The target is a PPC domain-containing protein from Bacillota.

Target sequence: MANLYVKKMEGHSGRRLAFRLAYGCDLLEALQGIVEEADVLFGSINFLGAVQKARVGYYLQDEKRFITLDLDEPMEILSGLGNVSLKDGKPFVHAHVTFLDRTGTIRGGHLLPGTIVFAGEVFIEELELPAPPERVDDPVTGLSLWE

Starting antibody Fv, numbered sequentially along each chain: VH: QVQLVQSGAEVKKPGSSVKVSCKASGYTASSYMMHWVRQAPGQGLEWIGYIWPLYDWIEYNQKFKDKATITADESTNTAYMELSSLRSEDTAVYYCARWAPDDDYWGQGTLVTVSS VL: DIQMTQSPSTLSASVGDRVTITCSASSSIFDIHWYQQKPGKAPKLLIYTTTNLQSGVPARFSGSGSGTEFTLTISSLQPDDFATYYCHQDFSSIWTFGQGTKVEVK

Here is the predicted structure of the unmutated complex.
Amino acid sequence: MANLYVKKMEGHSGRRLAFRLAYGCDLLEALQGIVEEADVLFGSINFLGAVQKARVGYYLQDEKRFITLDLDEPMEILSGLGNVSLKDGKPFVHAHVTFLDRTGTIRGGHLLPGTIVFAGEVFIEELELPAPPERVDDPVTGLSLWE
Amino acid sequence: QVQLVQSGAEVKKPGSSVKVSCKASGYTASSYMMHWVRQAPGQGLEWIGYIWPLYDWIEYNQKFKDKATITADESTNTAYMELSSLRSEDTAVYYCARWAPDDDYWGQGTLVTVSS
Amino acid sequence: DIQMTQSPSTLSASVGDRVTITCSASSSIFDIHWYQQKPGKAPKLLIYTTTNLQSGVPARFSGSGSGTEFTLTISSLQPDDFATYYCHQDFSSIWTFGQGTKVEVK
Repeated sequence: MANLYVKKMEGHSGRRLAFRLAYGCDLLEALQGIVEEADVLFGSINFLGAVQKARVGYYLQDEKRFITLDLDEPMEILSGLGNVSLKDGKPFVHAHVTFLDRTGTIRGGHLLPGTIVFAGEVFIEELELPAPPERVDDPVTGLSLWE
Repeated sequence: QVQLVQSGAEVKKPGSSVKVSCKASGYTASSYMMHWVRQAPGQGLEWIGYIWPLYDWIEYNQKFKDKATITADESTNTAYMELSSLRSEDTAVYYCARWAPDDDYWGQGTLVTVSS
Repeated sequence: DIQMTQSPSTLSASVGDRVTITCSASSSIFDIHWYQQKPGKAPKLLIYTTTNLQSGVPARFSGSGSGTEFTLTISSLQPDDFATYYCHQDFSSIWTFGQGTKVEVK
């Protein structure tokens, strides 16, 4: 089964952290500040709440670039899923979000700057590794992925 | 302590360019958004854009998209803003700023004067 | 694009006066911030998230409002308070400032 994954990592559970986000903050900036302050090197992130507005990305796989989608309305955060890992020696947040708009339509994408919190509740679960991975450019996908 | 120190005042002729620097100390500048704001003589504050190097993200006010180029150098903890094709209307004090809801830091400002 | 309009543009007042500055947004927003600027200086944050005083800001300053209407109040004006005041929002993906309110000696 050599081709099931590119990288396998095994470690131990570290800290379990919980945060209530500040009203009106940028969601990605807040998550980044949290992981940097707490010095989280590798872990999972989940959150829920509501946003005042959002900006998300969609990756055009054939062009290897993101396009930006502006969702300029209040929405529920039905799920926030992400991870923290090292990029250039610093904690880096990668997150995807799903939203519910006022009409009941589901929207979402890759979390970008410009998503403004109304309410946010966050859990972070560390994975303690002997050698936490670094994100590096992957020429196959054009994305920055774990090495 | 957090500090933002900008390069000195510049006097330029129309049609030339200028590059203003903003050196951060007391924190890792690449982890946070760095904003640029200008203020023409006797006028209010006008946002130019920001850079967030950790995420390779740059945002411009549409008014300045063809005028300003914002960059950063992680090795020197310094952000830059270059203005091209200078005109007399570009005469202003230019500020860099790092802002958070309960914490703000502004550079001292860089006066750019464009005159013939 | 959210536009911020301050009122008044200029205000003449005396030491001890109660001063009120209004900031109106072109569409509903949740919060704004207030800055003080003196000649030749960078802006200084006074109030963040509508009501919270920045560290070191005197208690005579207060903020209020919601939706499209926000207010900065100085309960008893002091000599150090003659300056220009700006409202600021970062709700959209861009920063927007009000045009400023100059508070000057009557």

Nothing here comes from measurement: every structure and every effect on binding is a prediction.

Would light-chain F30V be a gain or a loss for binding to the target?

Result: Neither one is predicted, so the starting design remains the incumbent. In CDR-L1, F30 lies against target Y23, Q52 and F118, whereas the smaller valine keeps only Y23. The ring's extra reach appears dispensable in this design.

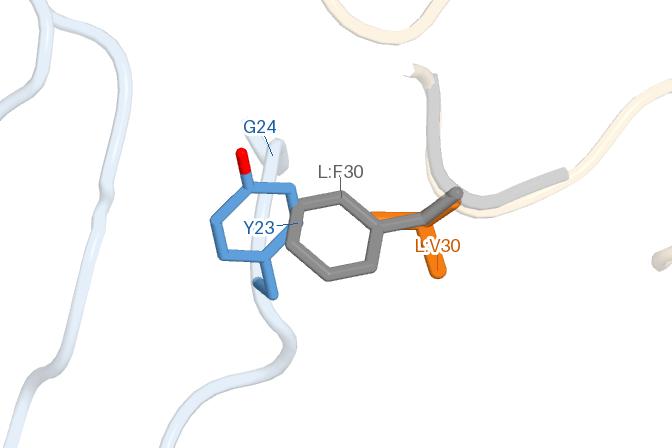
Light-chain F30V near target Y23 and G24, with the old binder overlaid on the new pose, the old side chain gray, the new one orange and target residues blue. In every panel, a dashed line is a polar contact in that particular model; the discussion ignores those that don't recur across predictions.

Suppose light-chain D90F is introduced. What happens to binding?

Result: Predicted binding stays put, and the mutation is not kept. This CDR-L3 aspartate only grazes target I116, and phenylalanine merely brushes G24 and I116, probably too lightly for its hydrophobic ring to matter.

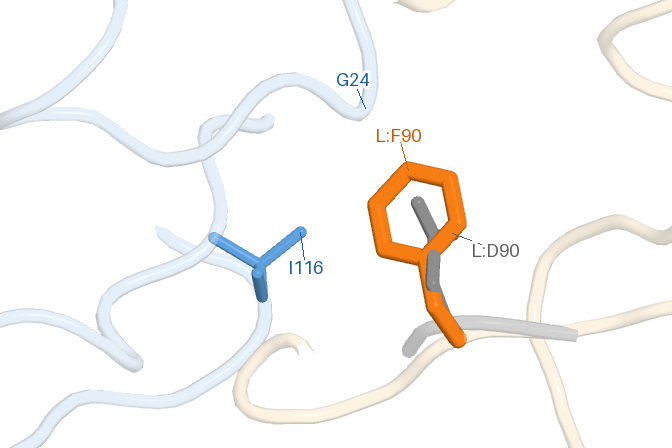
Light-chain D90F beside target G24 and I116.

Is light-chain F30H a gain-of-affinity mutation?

Result: No, modelled affinity is about the same, and the incumbent stands. Like valine, histidine holds on to target Y23 and gives up Q52 and F118. Elsewhere, the hydrogen bond from heavy-chain S31 to target E36 and the salt bridge from heavy-chain E74 to target K90 disappear, perhaps offset by new CDR-H2 packing against target K87 and R55.

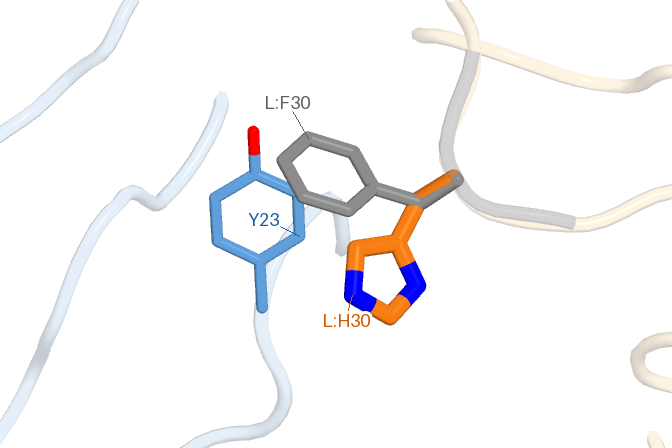
Light-chain F30H near target Y23, with the old binder overlaid on the new pose.

Should heavy-chain L54Y go into an affinity-maturation round?

Result: No; it is predicted to undermine binding severely. In CDR-H2, L54 rests against target Q32 and F92 while its backbone hydrogen-bonds to K87. The mutant cannot be placed reliably on the target, so the cause is uncertain, though tyrosine may be too bulky for the space. Leucine stays.

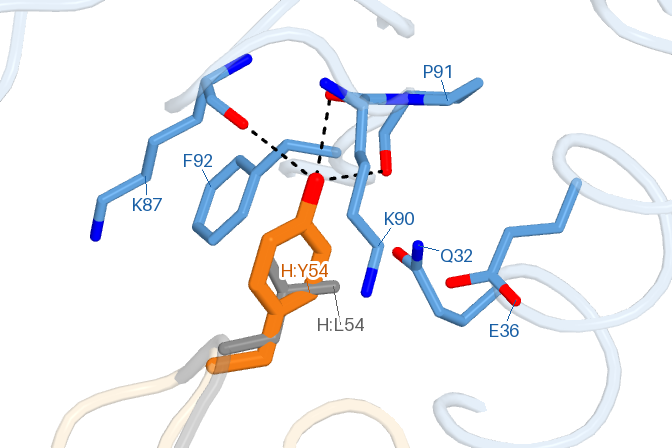
Heavy-chain L54Y among target Q32, E36, K87, K90, P91 and F92.

What consequence does heavy-chain W57F have for binding to the target?

Result: Predicted binding becomes stronger, and this mutant becomes the incumbent. Phenylalanine covers target L112 and P113 from CDR-H2, just as tryptophan does. Heavy-chain M33 now also meets P113, heavy-chain L54 shifts its packing from target Q32 to K87, and light-chain F30 leaves target Y23. The smaller ring may let its neighbours settle better while preserving the hydrophobic contact.

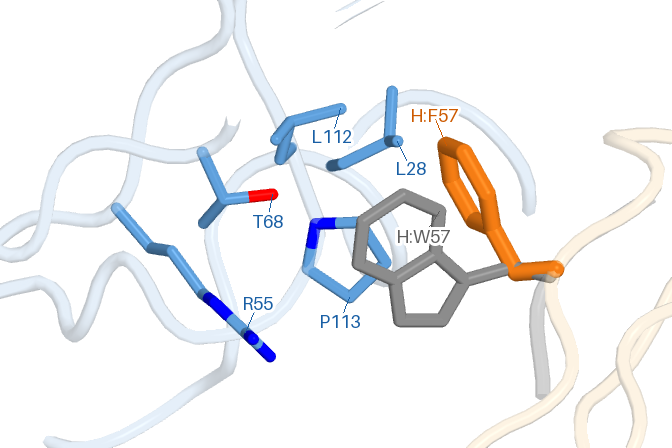
Heavy-chain W57F with target L28, R55, T68, L112 and P113.

Is heavy-chain Y55V deleterious to binding of the target?

Result: Yes, the prediction is that it is highly deleterious, and it is discarded. Y55 in CDR-H2 nestles against target L28, Q32 and F92, and hydrogen-bonds to Q32 and the backbone of V93. No dependable binding arrangement emerges for the mutant, plausibly because valine has neither the ring nor the hydroxyl.

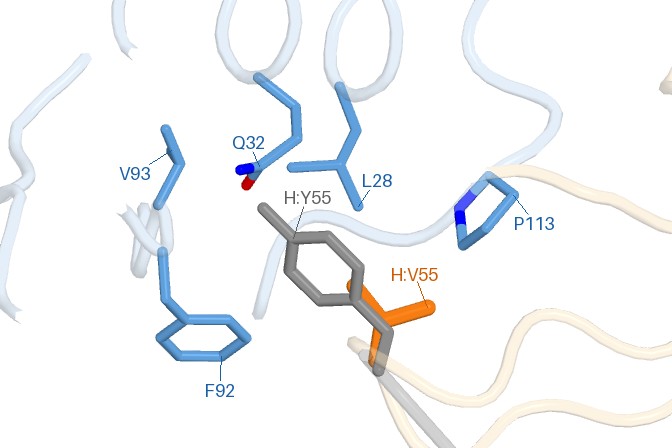
Heavy-chain Y55V with target L28, Q32, F92, V93 and P113.

Would heavy-chain Y55L be a gain or a loss for binding?

Result: A large predicted loss, so tyrosine stays. This mutant's position on the target is also uncertain. Leucine offers more hydrophobic bulk than valine but cannot supply the side-chain hydrogen bonds to target Q32 and V93. Together, the two mutants suggest that the site needs tyrosine's flat ring, its hydroxyl or both.

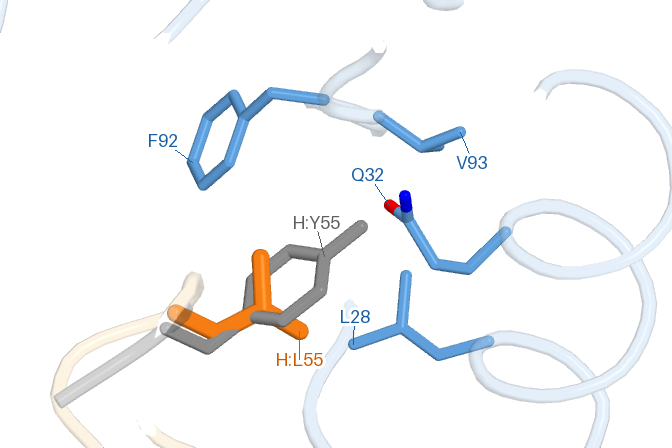
Heavy-chain Y55L with target L28, Q32, F92 and V93.

If heavy-chain S30E is introduced, what happens to binding?

Result: Binding is expected to stay put, and serine is retained. In CDR-H1, the hydrogen bond to target K90 gives way to a salt bridge and packing with the same lysine. However, the glutamate also lies near target D88, and repulsion between these acids may cancel the benefit.

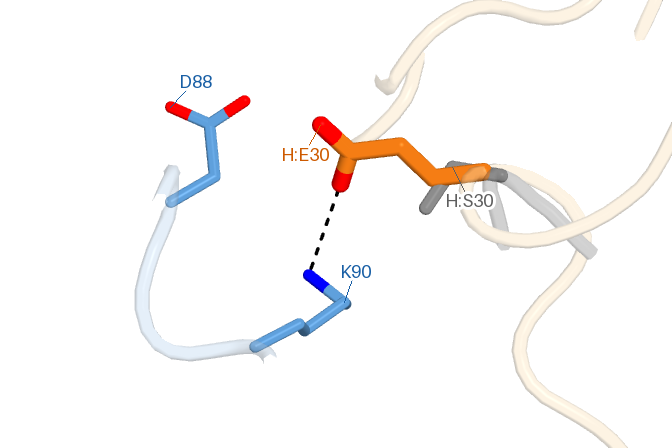
Heavy-chain S30E beside target D88 and K90.

Is heavy-chain Y32R a gain-of-affinity mutation?

Result: Yes, computed affinity improves, and Y32R joins W57F in the incumbent. The CDR-H1 tyrosine only skims target G33 and E36, whereas arginine forms a salt bridge with E36. A long, positively charged side chain seems well matched to this acidic spot on the target's helix.

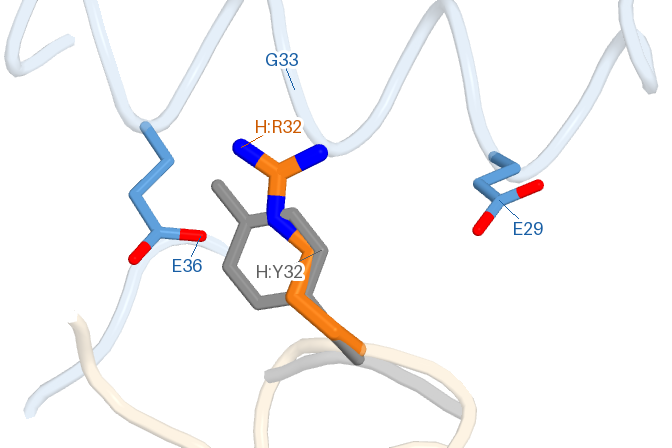
Heavy-chain Y32R with target E29, G33 and E36.

Should heavy-chain R32L go into an affinity-maturation round?

Result: No; it undermines modelled binding, so arginine stays. Leucine loses the salt bridge to target E36 and finds no lasting contact of its own. Heavy-chain T28, M33 and F57 also lose their packing against target K90, P113 and L112, respectively. With both tyrosine and leucine trailing arginine, charge is the likely advantage here.

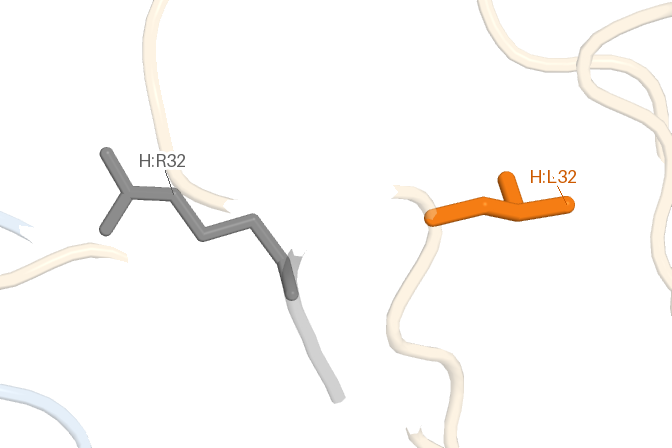
Heavy-chain R32L, with the old binder overlaid on the new pose and no target residue near enough to draw.

What consequence does light-chain F30M have for binding?

Result: Predicted binding becomes weaker, and the mutation is dropped. In the incumbent, F30 lies against target Q52 and P74, while methionine turns to Y23 instead. Valine and histidine also contact only Y23, without penalty in the starting design, so that contact pattern alone does not explain the loss. The ring may matter more in its present position.

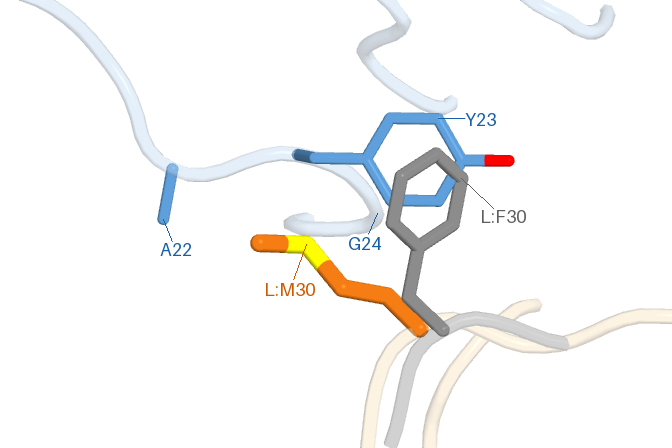
Light-chain F30M near target A22, Y23 and G24, with the old binder overlaid on the new pose.

Is heavy-chain W52F deleterious to binding of the target?

Result: No; it is predicted to be advantageous and is carried forward. At this CDR-H2 position, either ring contacts target L28, E29, Q32 and P113. The gains appear in CDR-H1, where T28 hydrogen-bonds to target E36, R32 meets target E29 and M33 reaches target D26. Trimming the ring may let that loop fit more closely along the helix.

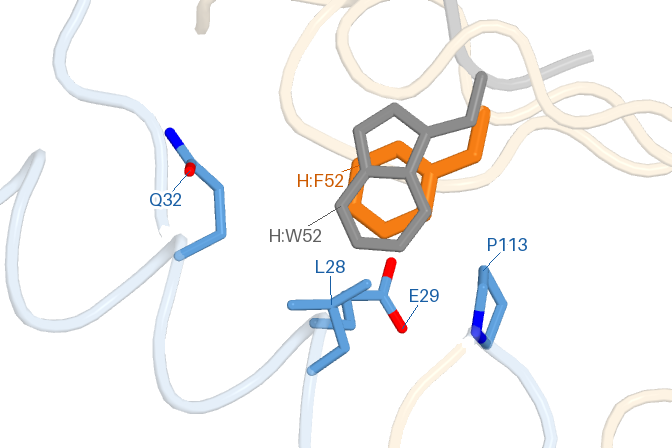
Heavy-chain W52F with target L28, E29, Q32 and P113.

Would heavy-chain S31N be a gain or a loss for binding?

Result: A predicted loss, leaving the incumbent unchanged. S31 in CDR-H1 hydrogen-bonds to target E36, while asparagine bonds to and presses against both Q32 and E36. Yet heavy-chain Y55 loses its packing with target V93, and heavy-chain D56 its salt bridge to target K87. Richer local contacts apparently come at the expense of CDR-H2.

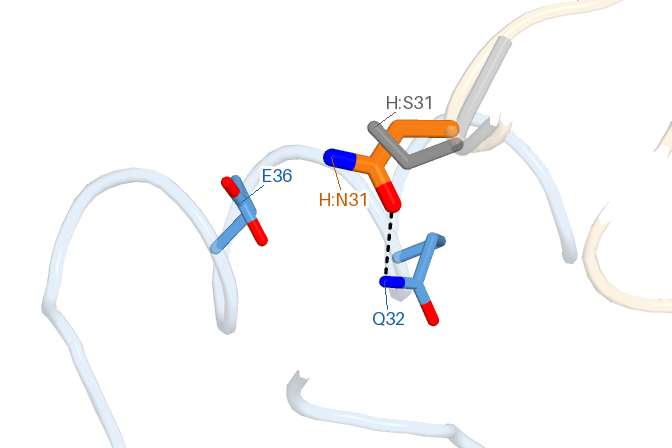
Heavy-chain S31N beside target Q32 and E36.

Suppose heavy-chain S31Y and light-chain F91Y are introduced together. What happens to binding?

Result: Computed binding decreases, and neither mutation is kept. Heavy-chain Y31 trades serine's hydrogen bond for packing against target E36 and K90. Heavy-chain T28 loses its hold on those same residues, and heavy-chain Y55 its packing with target V93. In CDR-L3, Y91 exchanges packing against target K53 and D72 for contact with Q52 and a backbone hydrogen bond to K53. Crowding at heavy-chain position 31 would fit the asparagine result, but neither mutation can be blamed alone.

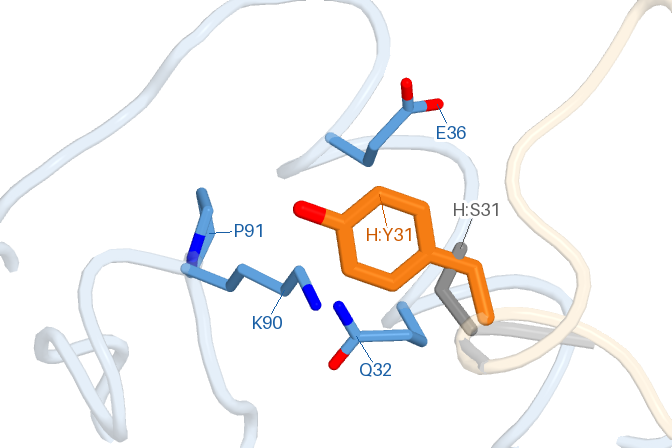
Heavy-chain S31Y with target Q32, E36, K90 and P91.

Is heavy-chain M33S a gain-of-affinity mutation?

Result: No, it sharply reduces predicted affinity, and methionine stays. From CDR-H1, M33 lies across target D26, E29 and P113. Serine keeps the backbone hydrogen bond to E29 and adds one from its side chain, but forfeits the packing. Heavy-chain F52 also loses target L28 and Q32, suggesting that methionine both fills space and supports that ring.

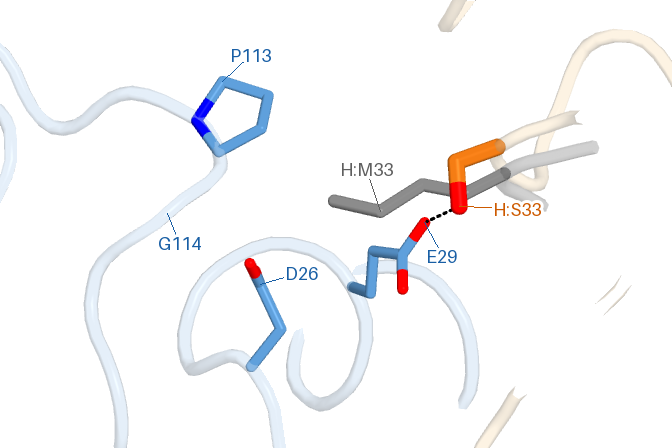
Heavy-chain M33S with target D26, E29, P113 and G114.

Should heavy-chain T28S and P101L go into an affinity-maturation round together?

Result: Yes; the pair is predicted to boost binding, and this mutant becomes the incumbent. In CDR-H1, S28 stays against target K90 but lacks threonine's hydrogen bond to E36. In CDR-H3, L101 covers target G24 and C25, as proline does. Hydrogen bonds appear from heavy-chain S30 to target K90 and from the light-chain F91 backbone to target K53, while some packing is lost elsewhere. These mixed changes do not clearly explain the gain, and neither mutation can take sole credit.

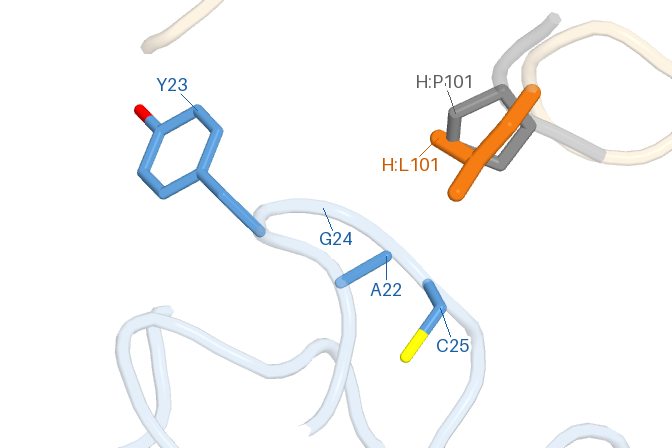
Heavy-chain P101L with target A22, Y23, G24 and C25.

The best design overall carries heavy-chain T28S, Y32R, W52F, W57F and P101L, with the light chain unchanged. It is predicted to bind far better than the starting design, and its interface is modelled with confidence.

Final sequence: VH: QVQLVQSGAEVKKPGSSVKVSCKASGYSASSRMMHWVRQAPGQGLEWIGYIFPLYDFIEYNQKFKDKATITADESTNTAYMELSSLRSEDTAVYYCARWALDDDYWGQGTLVTVSS VL: DIQMTQSPSTLSASVGDRVTITCSASSSIFDIHWYQQKPGKAPKLLIYTTTNLQSGVPARFSGSGSGTEFTLTISSLQPDDFATYYCHQDFSSIWTFGQGTKVEVK

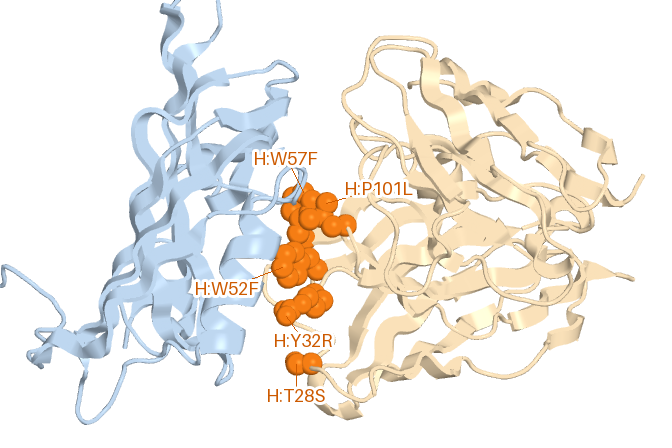
The whole final complex, with the target pale blue, the binder pale orange and side chains that differ from the start as orange spheres.

Against this target, the predictions favor an interface carried mainly by CDR-H1 and CDR-H2. On the heavy chain, they favor tyrosine at 55 for packing and hydrogen bonds among target L28, Q32, F92 and V93, leucine at 54 beside target K87 and F92, and methionine at 33 across target D26, E29 and P113. Phenylalanine is preferred to tryptophan at heavy-chain 52 and 57, around target P113. The acidic target E36 is best served by arginine at heavy-chain 32 and a small, hydrogen-bonding serine at 31. Heavy-chain D56 and E59 form salt bridges with target K87 and R55, although no mutant tests them, and heavy-chain S28 and L101 are supported only as a pair.

The predictions weigh against enlarging heavy-chain 31 or 54, shrinking 33, removing the charge at 32, or putting an aliphatic side chain at 55. No replacement tried for light-chain F30 or D90 improves modelled binding, and an added hydrogen bond or salt bridge seems to bring little when it costs existing packing or places like charges together.